Biochemist: A threonine on one of the target's helices sits among contacts from both CDR1 and CDR3 of a nanobody. The target is an HPr domain-containing protein from Clostridia, possibly just one domain of it.

The target sequence is: MEHKFITFQNTQQIIQFVNMVNKLDFDVDAKYGSRVVDAKSILGVISLASYKTIEVIFHSDADCNPQINKIFDLAS

The starting nanobody is: QVQLQESGGGLVQAGGSLRLSCAASGSKVRMLVVDWDRQAPGKQRELVATIFPPGGSRYADSVKGRFTISRDNAKNTVYLQMNSLKPEDTAVYYCNALIVNPDGRIVMYWGQGTQVTVSS

Modelled complex:
């Protein structure tokens, strides 16, 4: 299980993030405080997108996943 | 079918104000996240401001304190209030939005732009 943090700057970053997460074979959550949403849901992610530091939780057995790193390179 | 249209641009003296509008056309559509970008002649396009559904907003450092993004959900319109305008704000201003279509799909749309010219 990997934990990453993201700040969405604009509309394009939001849709790119959700599209890339949807290609993953495992569950992904986005979290802010007590709020947890499915990161594969565009509406779920939009509901948190205004917050500055959003935790992203990748429910994968692998420690390093090139796809996860690629997502954060594009979003950061 | 669904279109974004910017309006409210024009010529204004330095120190003046303008309010830009970005309206979504189309039956039963709803704007979610909306950006304002701008592009000056010979320069790269830059992000100006973003508004999110609960009403949160972000601004480029170059416009903080001078520009305010807001929304009117009843009119399906987002505004950019631009105060204390400088010649450096001269650009074509574009809105981009994530919009919920009547079928429930969320799609990104781009406006065609409105010219803002700030004279010294």
């Amino acid at each position: 299980m990997e934990h990453k943090f993201i700040t969405f700057q604009n509309t394009q970053q939001i849709i790119q993030f959700v599209n890339m997460v949807n290609k993953l074979d495992f569950d992904v959550d986005a979290k802010y405080g007590s709020r947890v949403v499915d990161a594969k849901s565009i509406l779920g992610v939009i509901s948190l997108a205004s917050y500055k530091t959003i935790e992203v939780i990748f429910h994968s057995d692998a420690d390093c996943n090139p796809q996860i790193n690629k997502i954060f390179d594009l979003a950061s | 079918q669904v279109q974004l249209q910017e309006s409210g641009g024009g010529l204004v003296q330095a120190g003046g104000s303008l309010r830009l509008s970005c309206a979504a056309s189309g039956s039963k559509v709803r704007m979610l996240v909306v950006d304002w970008d701008r592009q000056a002649p010979g320069k790269q396009r830059e992000l100006v401001a973003t508004i999110f559904p609960p009403g949160g907003s972000r601004y480029a450092d170059s416009v903080k304190g001078r520009f305010t993004i807001s929304r009117d959900n009843a009119k399906n319109t987002v505004y950019l209030q631009m105060n204390s305008l400088k010649p450096e704000d001269t650009a074509v201003y574009y809105c981009n939005a994530l919009i919920v279509n009547p079928d429930g799909r969320i799609v990104m749309y781009w406006g065609q732009g409105t010219q803002v010219t700030v004279s010294s």

How do they meet?

Structural biologist: All structures and binding outcomes here are computational estimates, and none has been measured. Numbering is sequential along each chain, with no antibody scheme. That threonine is target T11, met by binder V33, D35, L98 and M108. CDR1 and CDR3 also cover the target's nonpolar I14, I15, I42, L43 and I46, while CDR2 reaches its loops around Q9 and S50. Each design is compared with the parent, the best so far.

Biochemist: What does the swap F52I do? In CDR2, F52 rests against target A49 and S50.

Structural biologist: It underperforms badly in silico. No reliable pose emerges, so I can only infer that branched isoleucine is a poor substitute for the flat ring.

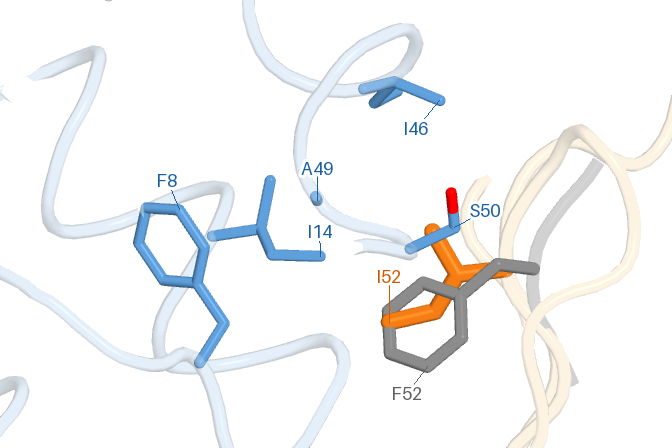
F52I near target I46, A49 and S50, with the old side chain gray, the new one orange and target residues blue. Here and below, any dashes link polar atoms that lie close in one sampled model; the text follows the consensus of the predictions, so the two can differ.

Biochemist: And T50R? Binder T50, also in CDR2, hydrogen-bonds to the backbone of target Q9.

Structural biologist: Predicted binding is far weaker, and the model cannot place the nanobody with confidence. Long, charged arginine may not fit where a small hydroxyl approaches the target backbone.

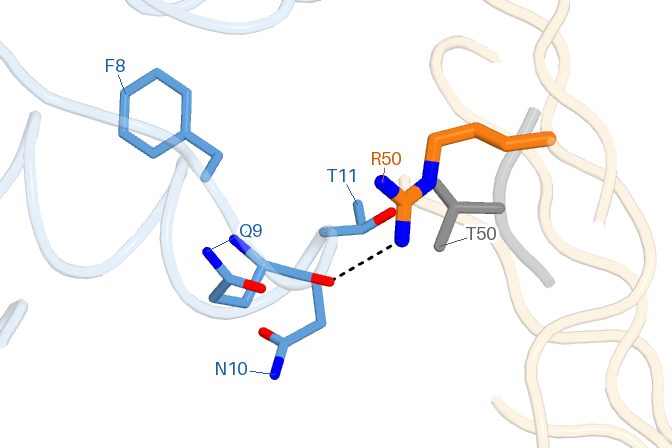
T50R beside target F8, Q9, N10 and T11.

Biochemist: F52S puts serine in place of the ring against target A49 and S50. What follows?

Structural biologist: The design is much less likely to bind, by the model, and has no dependable pose. Serine presumably offers too little nonpolar surface.

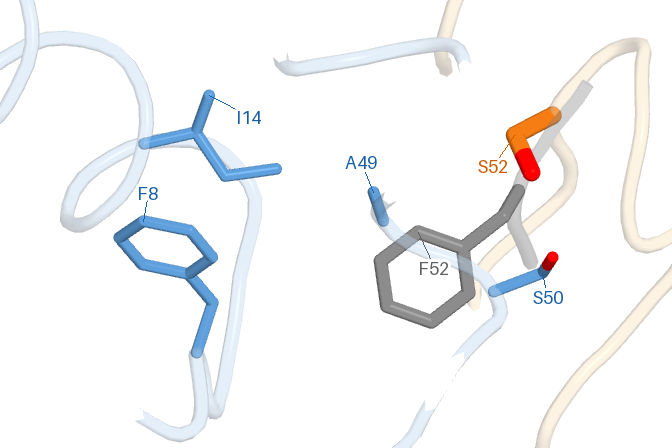
F52S with target F8, I14, A49 and S50.

Biochemist: What about F52R, at that same contact with target A49 and S50?

Structural biologist: It falls far below the parent in silico, with its placement uncertain. Arginine has bulk, but its charge and flexibility probably suit this spot poorly.

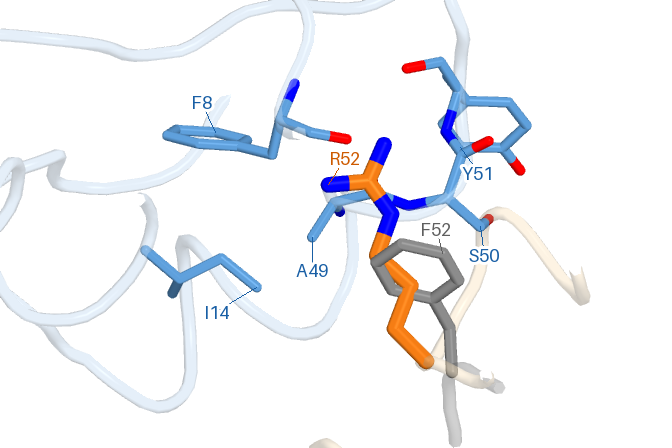
F52R laid onto the earlier design's pose, near target A49, S50 and Y51.

Biochemist: V100L changes a CDR3 residue with no consistent target contact. How does it fare?

Structural biologist: It is predicted to bind more tightly and becomes the parent. L100 makes no lasting contact either, but binder I106 now reaches target I46. The larger side chain may help indirectly, by adjusting how CDR3 sits.

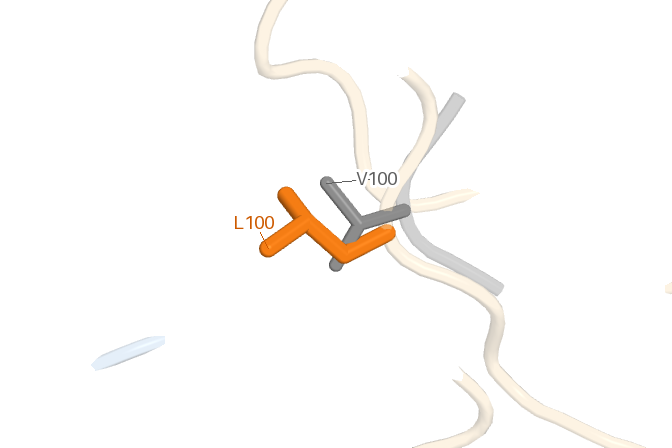
V100L, with no target residue close enough to draw.

Biochemist: On this parent, what does F52Q make of the ring's contact with target A49 and S50?

Structural biologist: Binding is expected to be much weaker. There is no trustworthy pose to inspect, but a polar amide seems unable to stand in for the phenyl ring.

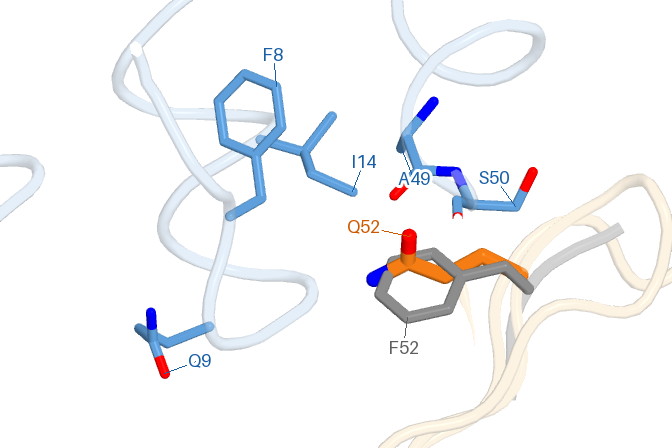
F52Q among target F8, Q9, I14, A49 and S50.

Biochemist: And R58L? In CDR2, R58 hydrogen-bonds to the backbones of target F8, S50 and Y51, and lies against target Q9 and K52.

Structural biologist: Predicted binding is about unchanged, so the parent stays. L58 keeps only the Q9 contact, and the binder's framework residue L47 loses target N10. Those hydrogen bonds may bring little net benefit, perhaps because water can satisfy the same groups.

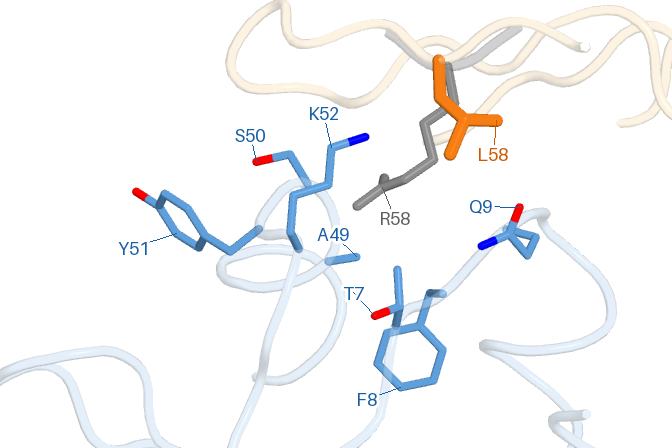
R58L near target F8, Q9, S50, Y51 and K52.

Biochemist: V34L enlarges a CDR1 residue that only grazes target T11. What happens?

Structural biologist: The design underperforms in silico. L34 still just brushes T11, so the contacts don't explain the drop.

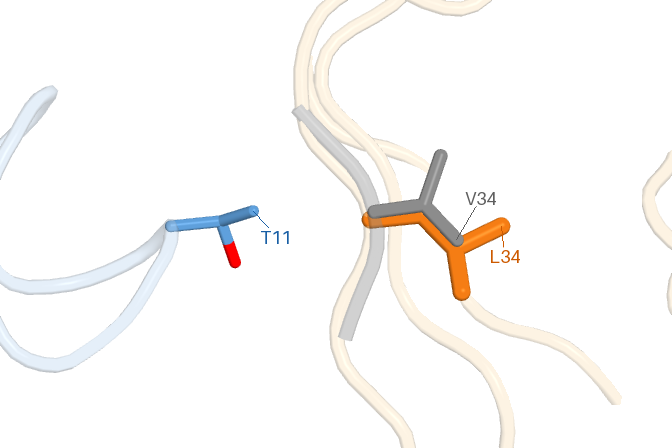
V34L beside target T11.

Biochemist: What of M108L in CDR3? In the parent, M108 lies against target T11 and I15.

Structural biologist: This design outperforms the parent in silico and replaces it, carrying V100L+M108L forward. L108 touches the same residues. Leucine is less flexible than methionine, so it may fill that space at a smaller cost in lost motion.

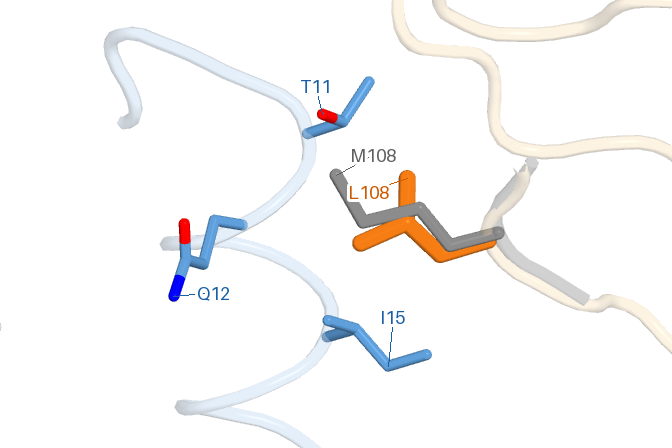
M108L with target T11, Q12 and I15.

Biochemist: V33T introduces a hydroxyl in CDR1, where valine nestles against target T11, I14 and I46. What is the result?

Structural biologist: Much weaker predicted binding. T33 touches and hydrogen-bonds to T11 but loses I14 and I46, as does binder L98. Binder L47 also loses target Q9, although binder T50 gains target N10 and binder F52 gains target I14. Since threonine is about valine's size, its polarity probably disrupts a hydrophobic cluster.

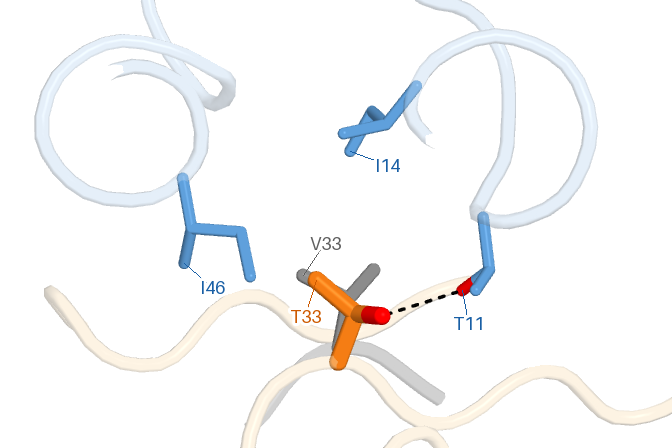
V33T among target T11, I14 and I46.

Biochemist: And L108V, shortening the leucine that meets target T11 and I15?

Structural biologist: By the model, it is less likely to bind. V108 keeps I15 but loses T11, suggesting that valine is too short to span both.

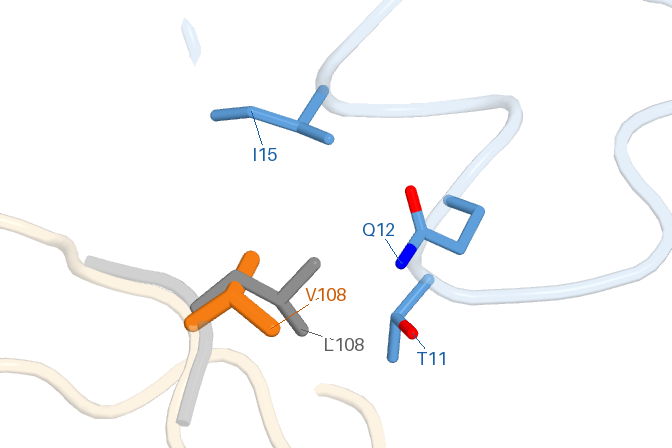
L108V near target T11, Q12 and I15.

Biochemist: How does L108S compare with the parent's leucine against target T11 and I15?

Structural biologist: It also underperforms in silico. S108 only skims target Q12 and I15. Binder N96 gains a hydrogen bond to Q12, which apparently cannot repay the lost nonpolar packing.

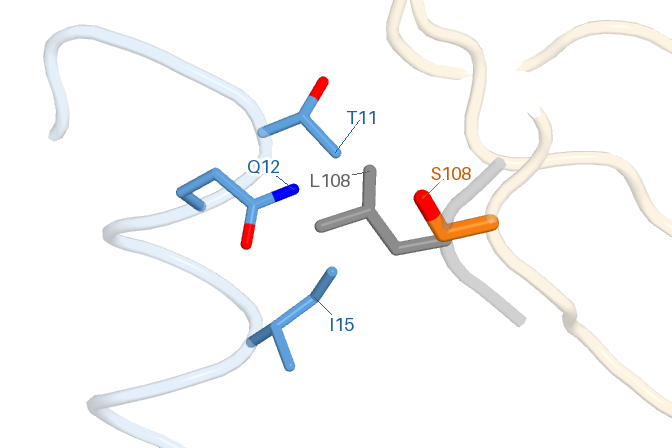
L108S beside target T11, Q12 and I15.

Biochemist: F52Y adds a hydroxyl to the ring against target A49 and S50. What does the model say?

Structural biologist: It predicts far weaker binding. Y52 retains both contacts, but binder L47 loses target Q9 and N10, and binder T50 loses its hydrogen bond to the Q9 backbone. Accommodating the hydroxyl may shift the nanobody away from that loop.

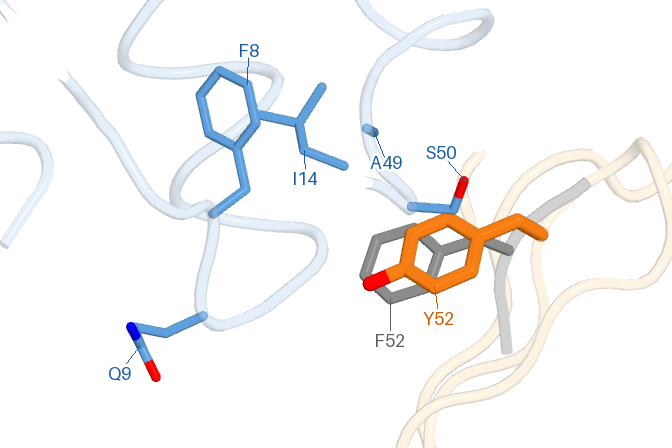
F52Y with target F8, Q9, I14, A49 and S50.

Biochemist: What about R58L on the current parent? Here R58 touches target Q9 and hydrogen-bonds to the backbones of target F8, S50 and Y51.

Structural biologist: The two designs are roughly level in silico, and the swap is not kept. Again L58 holds on to Q9 while binder L47 loses target N10. Packing against Q9 may be enough at this position.

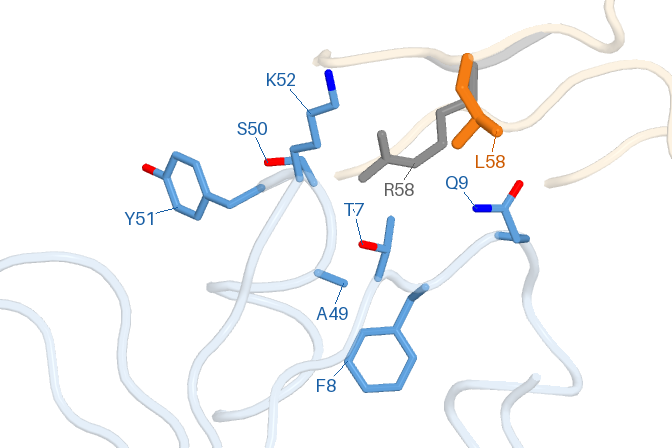
R58L beside target F8, Q9, S50 and Y51.

Biochemist: And D35S in CDR1? D35 contacts target N10 and T11, hydrogen-bonding to both the backbone and side chain of T11.

Structural biologist: It is about as likely to bind, by the model, so the parent keeps D35. S35 preserves the backbone bond, binder N96 gains a hydrogen bond to T11, and binder W110 meets target Q12. These may compensate, and the negative charge seems dispensable.

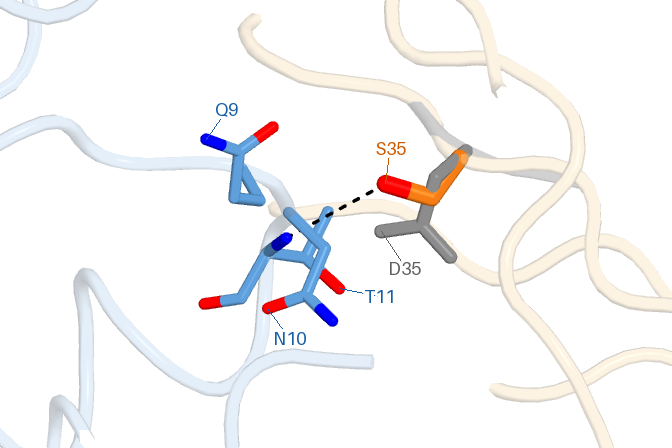
D35S near target Q9, N10 and T11.

Biochemist: R58T replaces the arginine that lies along target Q9 and bonds to the nearby loop backbones. How does that go?

Structural biologist: It is predicted to bind more weakly. T58 has no persistent target contact. Leucine also gives up the hydrogen bonds yet holds level, so losing Q9 is the likelier cause.

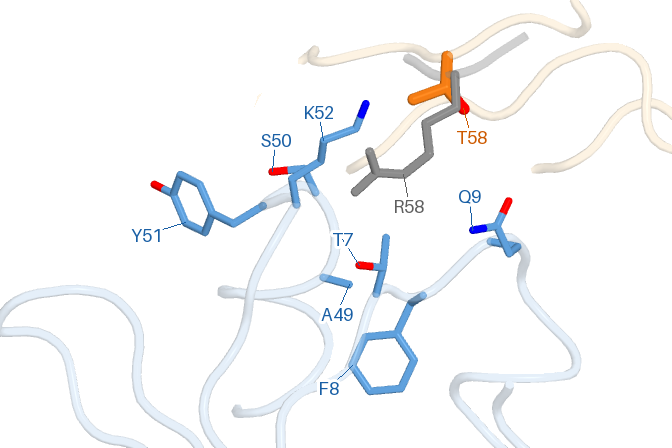
R58T with target F8, Q9, S50 and Y51.

Biochemist: What happens with F52A, which puts a methyl where the ring meets target A49 and S50?

Structural biologist: The design underperforms by a wide margin in silico and finds no convincing pose. Alanine is nonpolar, but probably much too small to fill the space.

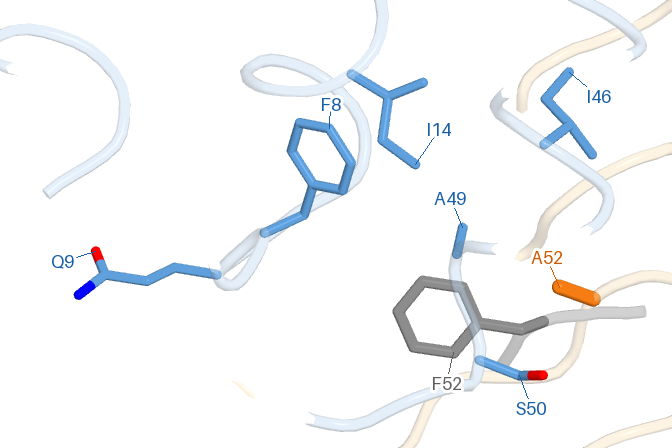
F52A among target F8, I14, I46, A49 and S50.

Biochemist: And V33A, at the valine touching target T11, I14 and I46?

Structural biologist: The model makes it far less likely to bind. A33 scarcely reaches T11 and I14. Binder L108 loses T11, and binder L47 and T50 lose their hold on target Q9. Valine's bulk appears to support the surrounding interface.

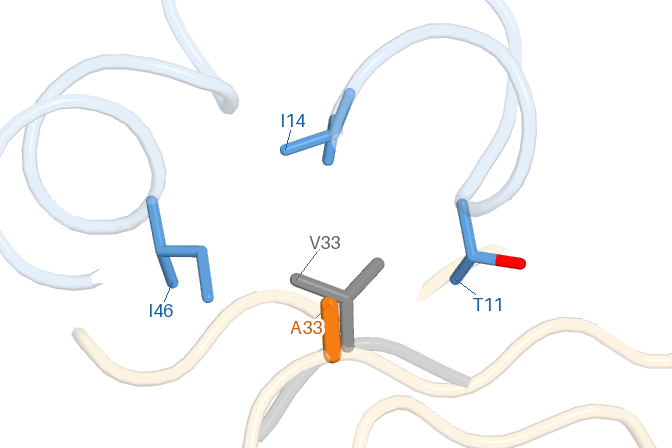
V33A near target T11, I14 and I46.

Biochemist: L32Y puts an aromatic ring in CDR1, where leucine leans on target I46. What comes of it?

Structural biologist: Modelled binding is weaker, although Y32 keeps I46 and adds target L43. The contacts alone don't explain this, but tyrosine's bulk or hydroxyl may suit that aliphatic surface poorly.

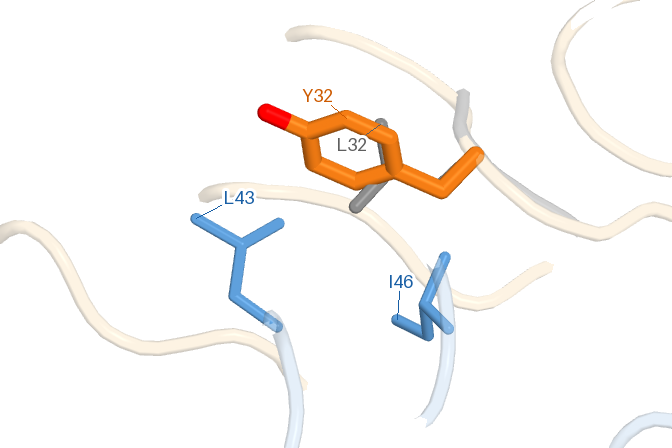
L32Y beside target L43 and I46.

Biochemist: Which design is best overall?

Structural biologist: V100L+M108L, which far outperforms the starting nanobody in silico. Confidence in its predicted interface is moderate.

Its sequence is: QVQLQESGGGLVQAGGSLRLSCAASGSKVRMLVVDWDRQAPGKQRELVATIFPPGGSRYADSVKGRFTISRDNAKNTVYLQMNSLKPEDTAVYYCNALILNPDGRIVLYWGQGTQVTVSS

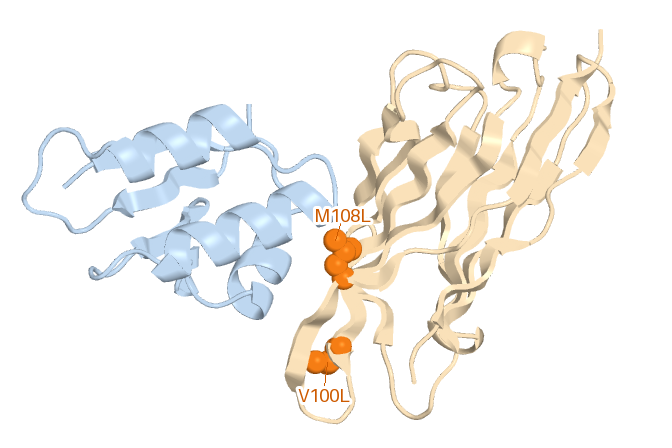
The whole final complex, with the target pale blue, the binder pale orange and the V100L+M108L side chains as orange spheres.

Biochemist: So what does this target want from a binder?

Structural biologist: The predictions favor closely fitted nonpolar side chains. They call for phenylalanine at binder position 52 against target A49 and S50, valine at 33 against target T11, I14 and I46, and leucine at 108 spanning target T11 and I15. Leucine at 100 seems to help indirectly. Binder L98 and I106 extend the hydrophobic face, though no swap tests them.

Along the target's loops, the model prefers threonine to arginine at binder position 50. It accepts aspartate or serine at 35, both bonding to the backbone of target T11, and arginine or leucine at 58, both reaching target Q9. It disfavors every tested replacement of F52, even tyrosine, as well as smaller or polar residues at 33 and 108, threonine at 58, and the bulkier swaps L32Y and V34L.